The target is a cold-shock protein from Streptomyces, a member of a family known for binding single-stranded nucleic acids. The sequence used here may be just one domain of it.

Target sequence: MPNGIVKWFDSGRGVGVIAQDGAGREVVAYWSAIQGDQDRRLIEGERVLFNVTQDAAGIRADNIHRLPAG

The site spans several strands and their neighbouring loops. Facing it are two helices of an 86-residue minibinder.

Starting binder: MSEREFRAAKAAFLQMVRDLFPAALDRAPRFGPGEKRRRARELVRVVRGLLRSQLAYLRRQGVSPRNLRSVVRAVERLIAEFRRRV

Computed backbone of the complex, before any changes:
Amino acid sequence: MPNGIVKWFDSGRGVGVIAQDGAGREVVAYWSAIQGDQDRRLIEGERVLFNVTQDAAGIRADNIHRLPAG
Amino acid sequence: MSEREFRAAKAAFLQMVRDLFPAALDRAPRFGPGEKRRRARELVRVVRGLLRSQLAYLRRQGVSPRNLRSVVRAVERLIAEFRRRV
């Protein structure tokens, strides 16, 4: 499963960017793709697991799971 | 890809790019002018990376060079508008 580091996330607007490890690219992250029952936001520097979706609308992260540090 | 499918794809991609600009500028008052400029440069690099990935995708879908250029021009217009506000 792809993983990466949150570059930044605007919790007010529900959108941010993840730098995908090993891929040399960034993907867009929407709040609606964050899994879990809790606060749907990401923190800069946080490590995440996700799926990558690329289609006519662009490349973005889906099924985003927040990971503990390390 | 049909012309109708291309127009829809272009609109959706441009909307995703537009979603990023206000978020990157962040209305949080703690950002000074230097930090705003740094974030703006970083966002432009991110947007150009997204454009590169999108062009590769559209090319694989058989989109004409003319239509690929129209996507580039549209993204560059959004970048120029964004830079005027920074």

Every structure and outcome here is computed, with nothing measured by experiment. Each step makes one or more replacements in the incumbent, the best binder so far, and is judged against it.

Is Leu50→Phe, in the binder's second helix, worth making? Probably not; binding is predicted to fall sharply. Leucine rests against the target's Val28, whereas the phenylalanine variant cannot be placed reliably on the target. The ring may be too bulky for this spot. Leu50 stays.

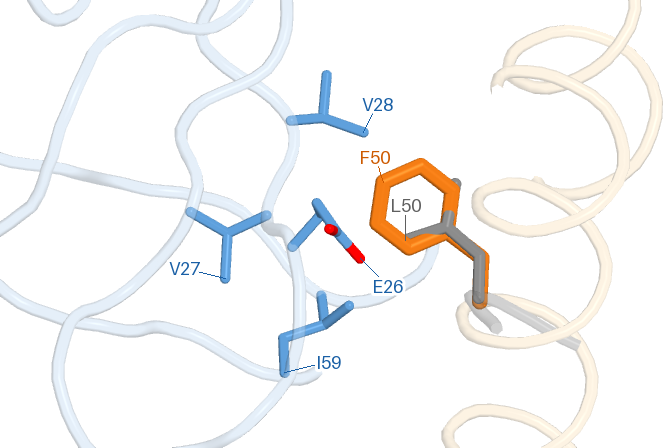
Leu50→Phe near the target's Val28 and Ile59, with the old side chain gray, the new one orange and target residues blue. Throughout, dashed lines are the polar contacts of just the one model drawn; the discussion ignores those that don't recur across predictions.

What is the verdict on Asp19→Glu, in the first helix? It is predicted to be detrimental. Aspartate hydrogen-bonds to the target's Tyr30. Glutamate carries the same charge one carbon farther out, yet yields no dependable model of the complex, so the cause remains unclear. Asp19 stays.

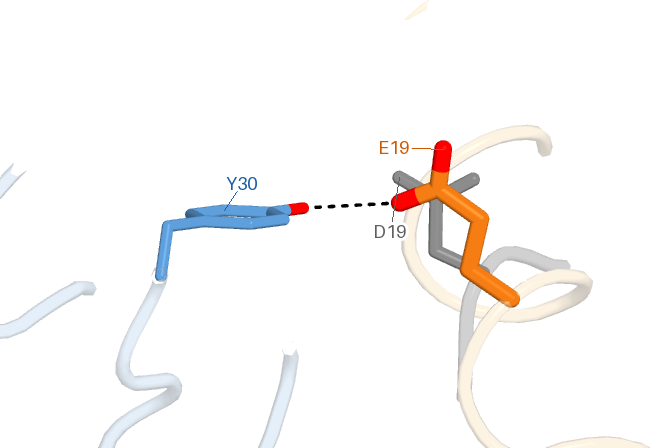
Asp19→Glu beside the target's Tyr30.

Does Ser53→Asp, in the second helix, hurt binding? No, it is predicted to help, and this design becomes the incumbent. Serine makes a backbone hydrogen bond with the target's Gln54, while aspartate only grazes the target's Arg25, Gln54 and Ile59. Such light contacts explain little, though a negative charge near Arg25 is plausibly favorable.

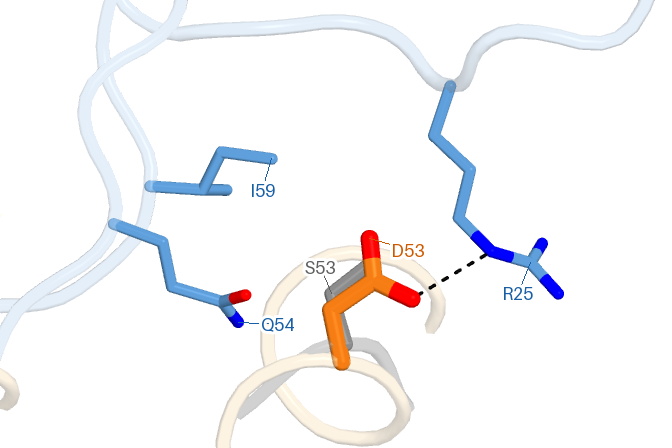
Ser53→Asp with the target's Arg25, Gln54 and Ile59.

Would Val46→Phe, also in the second helix, be worthwhile? Probably not, as a large loss of binding is expected. Valine lies against the target's Val17 and Glu26, and with phenylalanine no trustworthy arrangement emerges. This incumbent seems unable to accommodate the larger side chain, and it keeps valine.

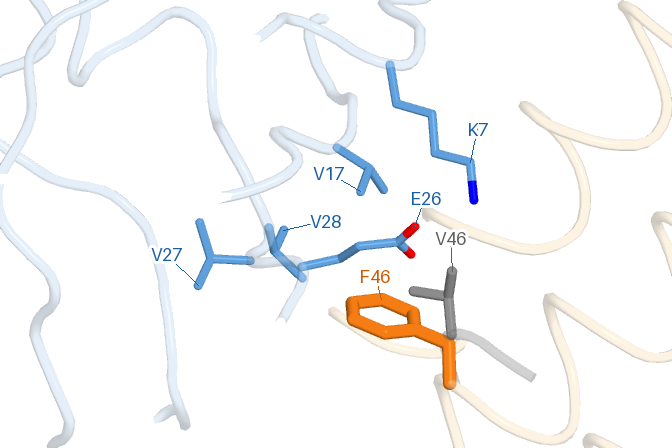
Val46→Phe with the target's Val17, Glu26, Val27 and Val28.

How should we judge Gln54→Phe in the binder's second helix? It is strongly detrimental in the prediction, and is dropped. Glutamine hydrogen-bonds to the backbone of the target's Ala56; phenylalanine instead leans on the target's Ala57. The binder's Asp19 and Tyr57 lose packing against the target's Tyr30 and Gln54, respectively, although its Arg39 gains a salt bridge to the target's Glu44. These scattered changes suggest a shift of the whole interface in this background.

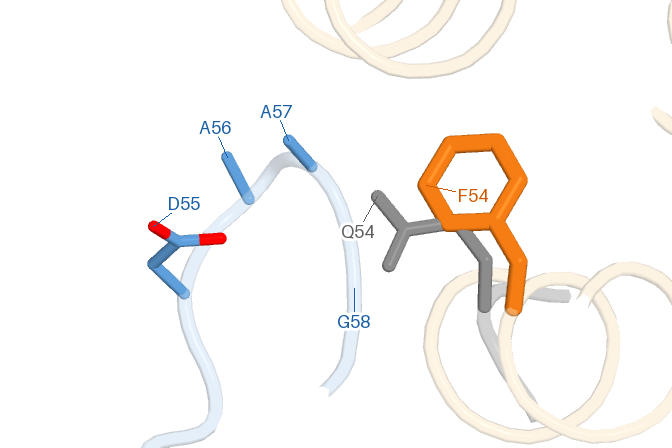
Gln54→Phe beside the target's Asp55, Ala56, Ala57 and Gly58.

Before we order Ala9→Ile + Ala12→Glu, both in the first helix, should we fear for binding? Yes, it is predicted to suffer badly. The two alanines touch the target's Ala56 and Ala57, respectively, and the variant has no credible placement. Larger side chains may crowd that loop, but we cannot blame either replacement individually. Both alanines stay.

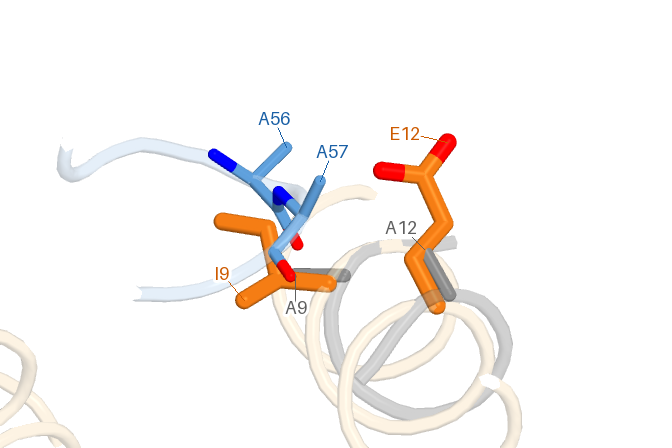
Ala9→Ile + Ala12→Glu facing the target's Ala56 and Ala57.

Is Met16→Arg + Val46→Phe, one replacement in each helix, worth having? Probably, yes. A large gain in binding is predicted, and the pair enters the incumbent. Methionine packs against the target's Val28 and Tyr30. Arginine keeps those contacts, reaches Ala57, hydrogen-bonds to Tyr30 and the Ile59 backbone, and forms a salt bridge with Asp55, despite the target's positive Arg60 nearby. Phe46 extends valine's contacts with the target's Val17 and Glu26 to Val27 and Val28, while the binder's Leu50 loses touch with Val28.

Recall that Val46→Phe alone fares poorly on this same background. Arg16 therefore changes how the ring is received, perhaps by anchoring a slightly different fit. We have no variant showing what arginine does alone.

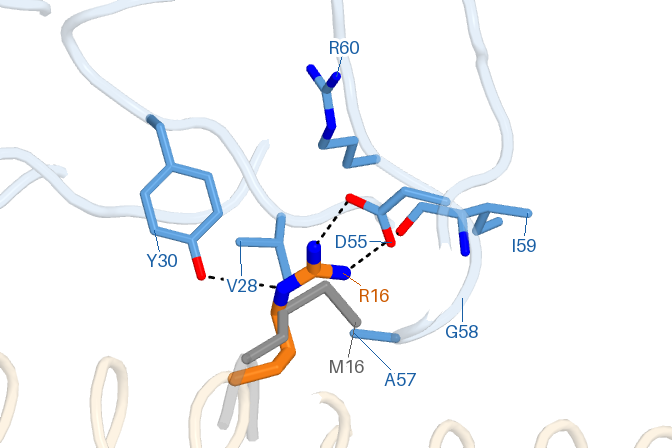
Met16→Arg among the target's Val28, Tyr30, Asp55, Ile59 and Arg60.

What do we make of Phe46→His? The predicted effect is severely detrimental. Phenylalanine covers three target valines and Glu26, but the histidine variant finds no convincing position. A smaller, more polar ring presumably suits this largely nonpolar patch poorly. Phe46 is retained.

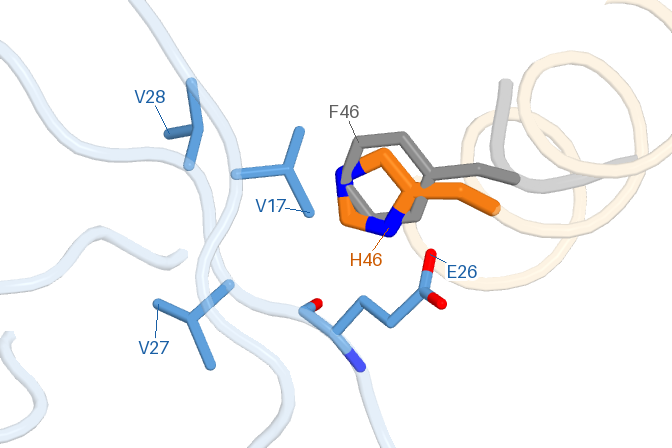
Phe46→His over the target's Val17, Glu26, Val27 and Val28.

Does Arg16→His cost us any binding? Yes, a great deal, according to the prediction. Histidine still packs against and hydrogen-bonds to the target's Tyr30, and it bonds to the Ala57 backbone. Gone, however, are the salt bridge to the target's Asp55, the bond to Ile59 and the packing on Val28. Arginine's reach and charge appear to matter, and it stays.

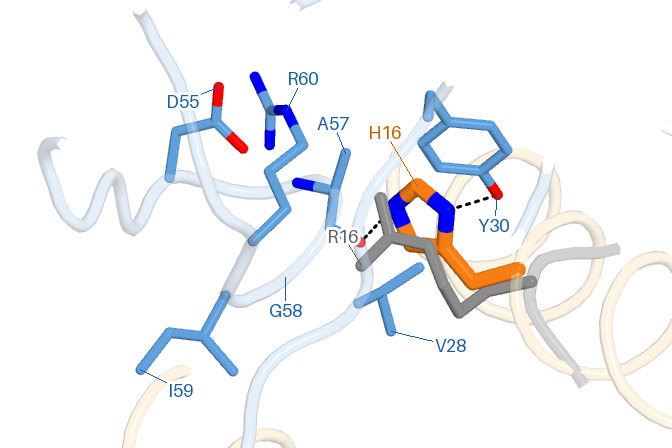
Arg16→His with the target's Tyr30, Asp55, Ala57 and Ile59.

Is there anything to gain from Pro22→Asp, in the first helix? Probably, yes; stronger binding is predicted, giving a new incumbent. Proline simply rests against the target's Arg13, whereas aspartate keeps that contact and adds a salt bridge. The charge pairing seems to outweigh several losses, including the hydrogen bond from the binder's Arg16 to the target's Tyr30.

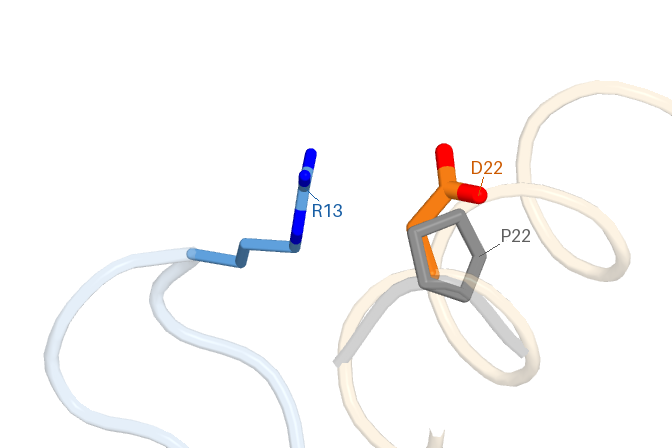
Pro22→Asp next to the target's Arg13.

And the verdict on the binder's Gln54→Trp? It is predicted to be neutral. Tryptophan, whose ring nitrogen can donate a hydrogen bond, preserves glutamine's link to the backbone of the target's Ala56 and adds packing against Ala57. There is apparently room for a large ring here, but no clear reward, so glutamine remains.

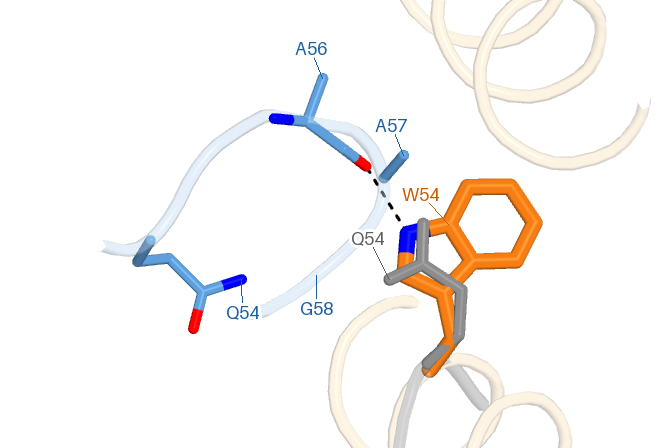
The binder's Gln54→Trp near the target's Gln54, Ala56 and Ala57.

Would Asp19→Gln harm binding? No, it is expected to be essentially neutral, and the incumbent stands. Glutamine retains the hydrogen bond to the target's Tyr30 without aspartate's packing, and the binder's Arg16 regains its own bond to that tyrosine. A negative charge thus looks dispensable. Glutamine is about as long as glutamate, so length alone is unlikely to explain the earlier loss, although the background has changed too.

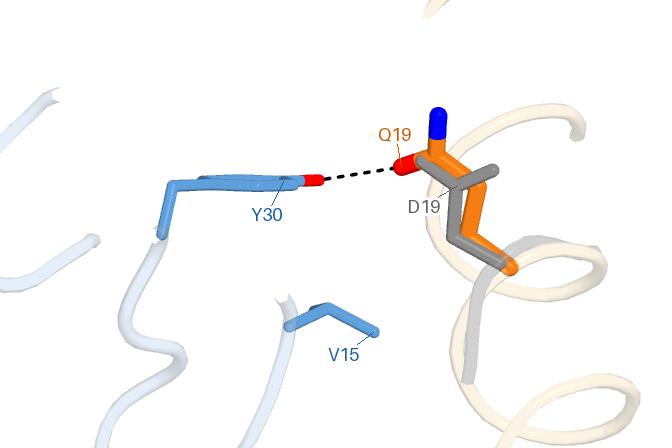
Asp19→Gln with the target's Val15 and Tyr30.

Is Arg16→Phe worth trying? Probably not; a steep fall in binding is predicted. In the incumbent, arginine packs against the target's Val28, Ala57 and Arg60, bonds to the Ala57 backbone and pairs with Asp55. Phenylalanine can supply neither polar interaction, and its complex cannot be modelled with confidence. As with histidine, a ring seems a poor substitute for a long, positive side chain. Arg16 stays.

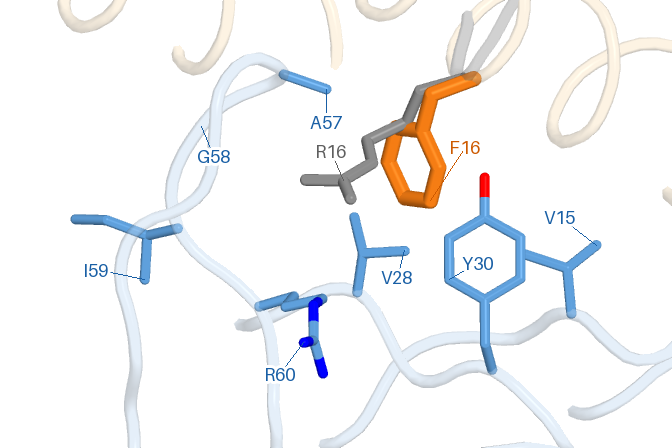
Arg16→Phe, laid onto the earlier design's pose, with the target's Val28, Tyr30, Ala57 and Arg60.

How does Asp26→Trp + Phe46→Tyr, spanning both helices, fare? It is predicted to be highly detrimental, and is set aside. Aspartate forms a salt bridge with the target's Arg13, though it sits near the like-charged Asp10; tryptophan merely brushes Asp10. Tyrosine gains contact with the target's Arg25 and a hydrogen bond to the Glu26 backbone, but gives up phenylalanine's packing on Val17 and Val27. Either the lost charge pair or the lost nonpolar contact could be responsible.

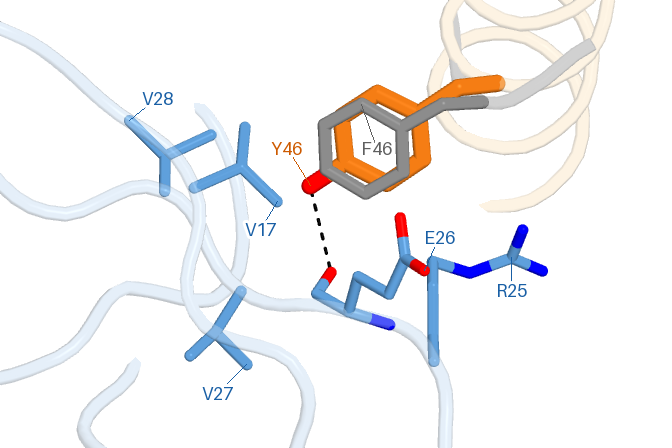
Phe46→Tyr with the target's Val17, Arg25, Glu26, Val27 and Val28.

Before ordering Ala12→Tyr + Ala23→Phe, both in the first helix, should we expect harm? Yes, predicted binding suffers greatly. Ala12 meets the target's Ala57, and Ala23 lies against its Trp8 and Asp10. With both enlarged, no reliable complex emerges. Crowding is a reasonable guess, though we cannot say at which position. The incumbent is unchanged.

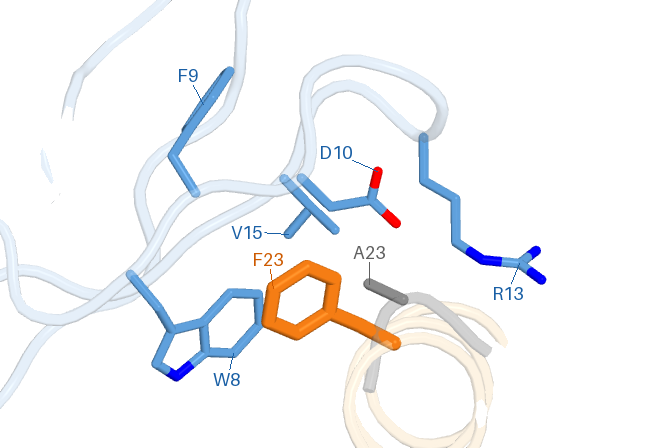
Ala23→Phe near the target's Trp8, Asp10 and Arg13.

Is Ala9→Ser + Gln54→Phe, one in each binder helix, worth it? Not for binding; no real change is expected, and neither is kept. Alanine only skims the target's Ala56, while serine hydrogen-bonds to its backbone. Phenylalanine gives up glutamine's bond to that same backbone and makes only faint contact with the target's Ala56 and Ala57. One bond may compensate for the other, but the incumbent has also changed since Gln54→Phe was tried alone, so serine cannot be given the credit.

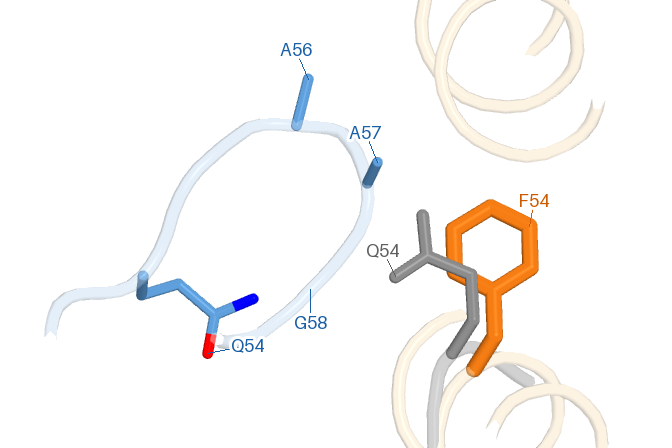
The binder's Gln54→Phe beside the target's Ala56, Ala57 and Gly58.

The best design overall carries Met16→Arg + Pro22→Asp + Val46→Phe + Ser53→Asp. It is predicted to bind far better than the starting design, and its interface is modelled with confidence.

Final binder: MSEREFRAAKAAFLQRVRDLFDAALDRAPRFGPGEKRRRARELVRFVRGLLRDQLAYLRRQGVSPRNLRSVVRAVERLIAEFRRRV

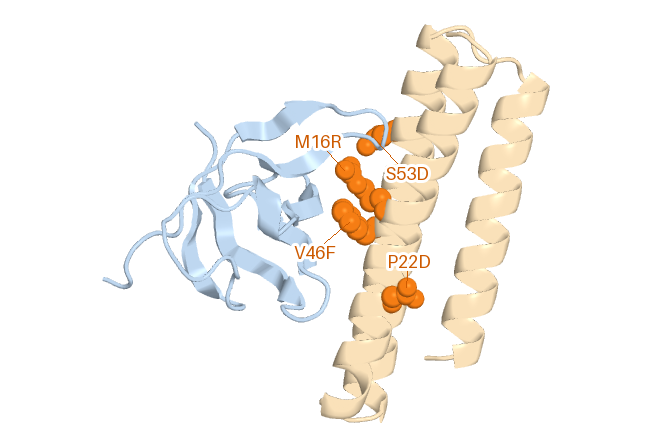
The whole final complex, with the target pale blue, the binder pale orange and side chains that differ from the start as orange spheres.

What, then, does this target want? The predictions favor a binder with Arg16, reaching the target's Asp55 and the Ala57 backbone, together with Phe46 over the target's valine patch. They also favor aspartates at binder positions 22 and 53, which in the final model form salt bridges with the target's Arg13 and Arg25. The binder's Asp26 pairs with Arg13 as well, and its Leu20 packs against the target's Trp8 and Val28, though neither is tested alone.

Binder positions 19 and 54 appear to suit side chains that preserve hydrogen bonds to the target's Tyr30 and Ala56: aspartate or glutamine at 19, and glutamine or tryptophan at 54. The predictions discourage histidine or phenylalanine at 16, histidine at 46, and Phe46 alongside Met16. In the earlier backgrounds they also disfavor Glu19, Phe50 and Phe54. Small side chains look safest at binder positions 9, 12 and 23, although that evidence comes only from paired replacements.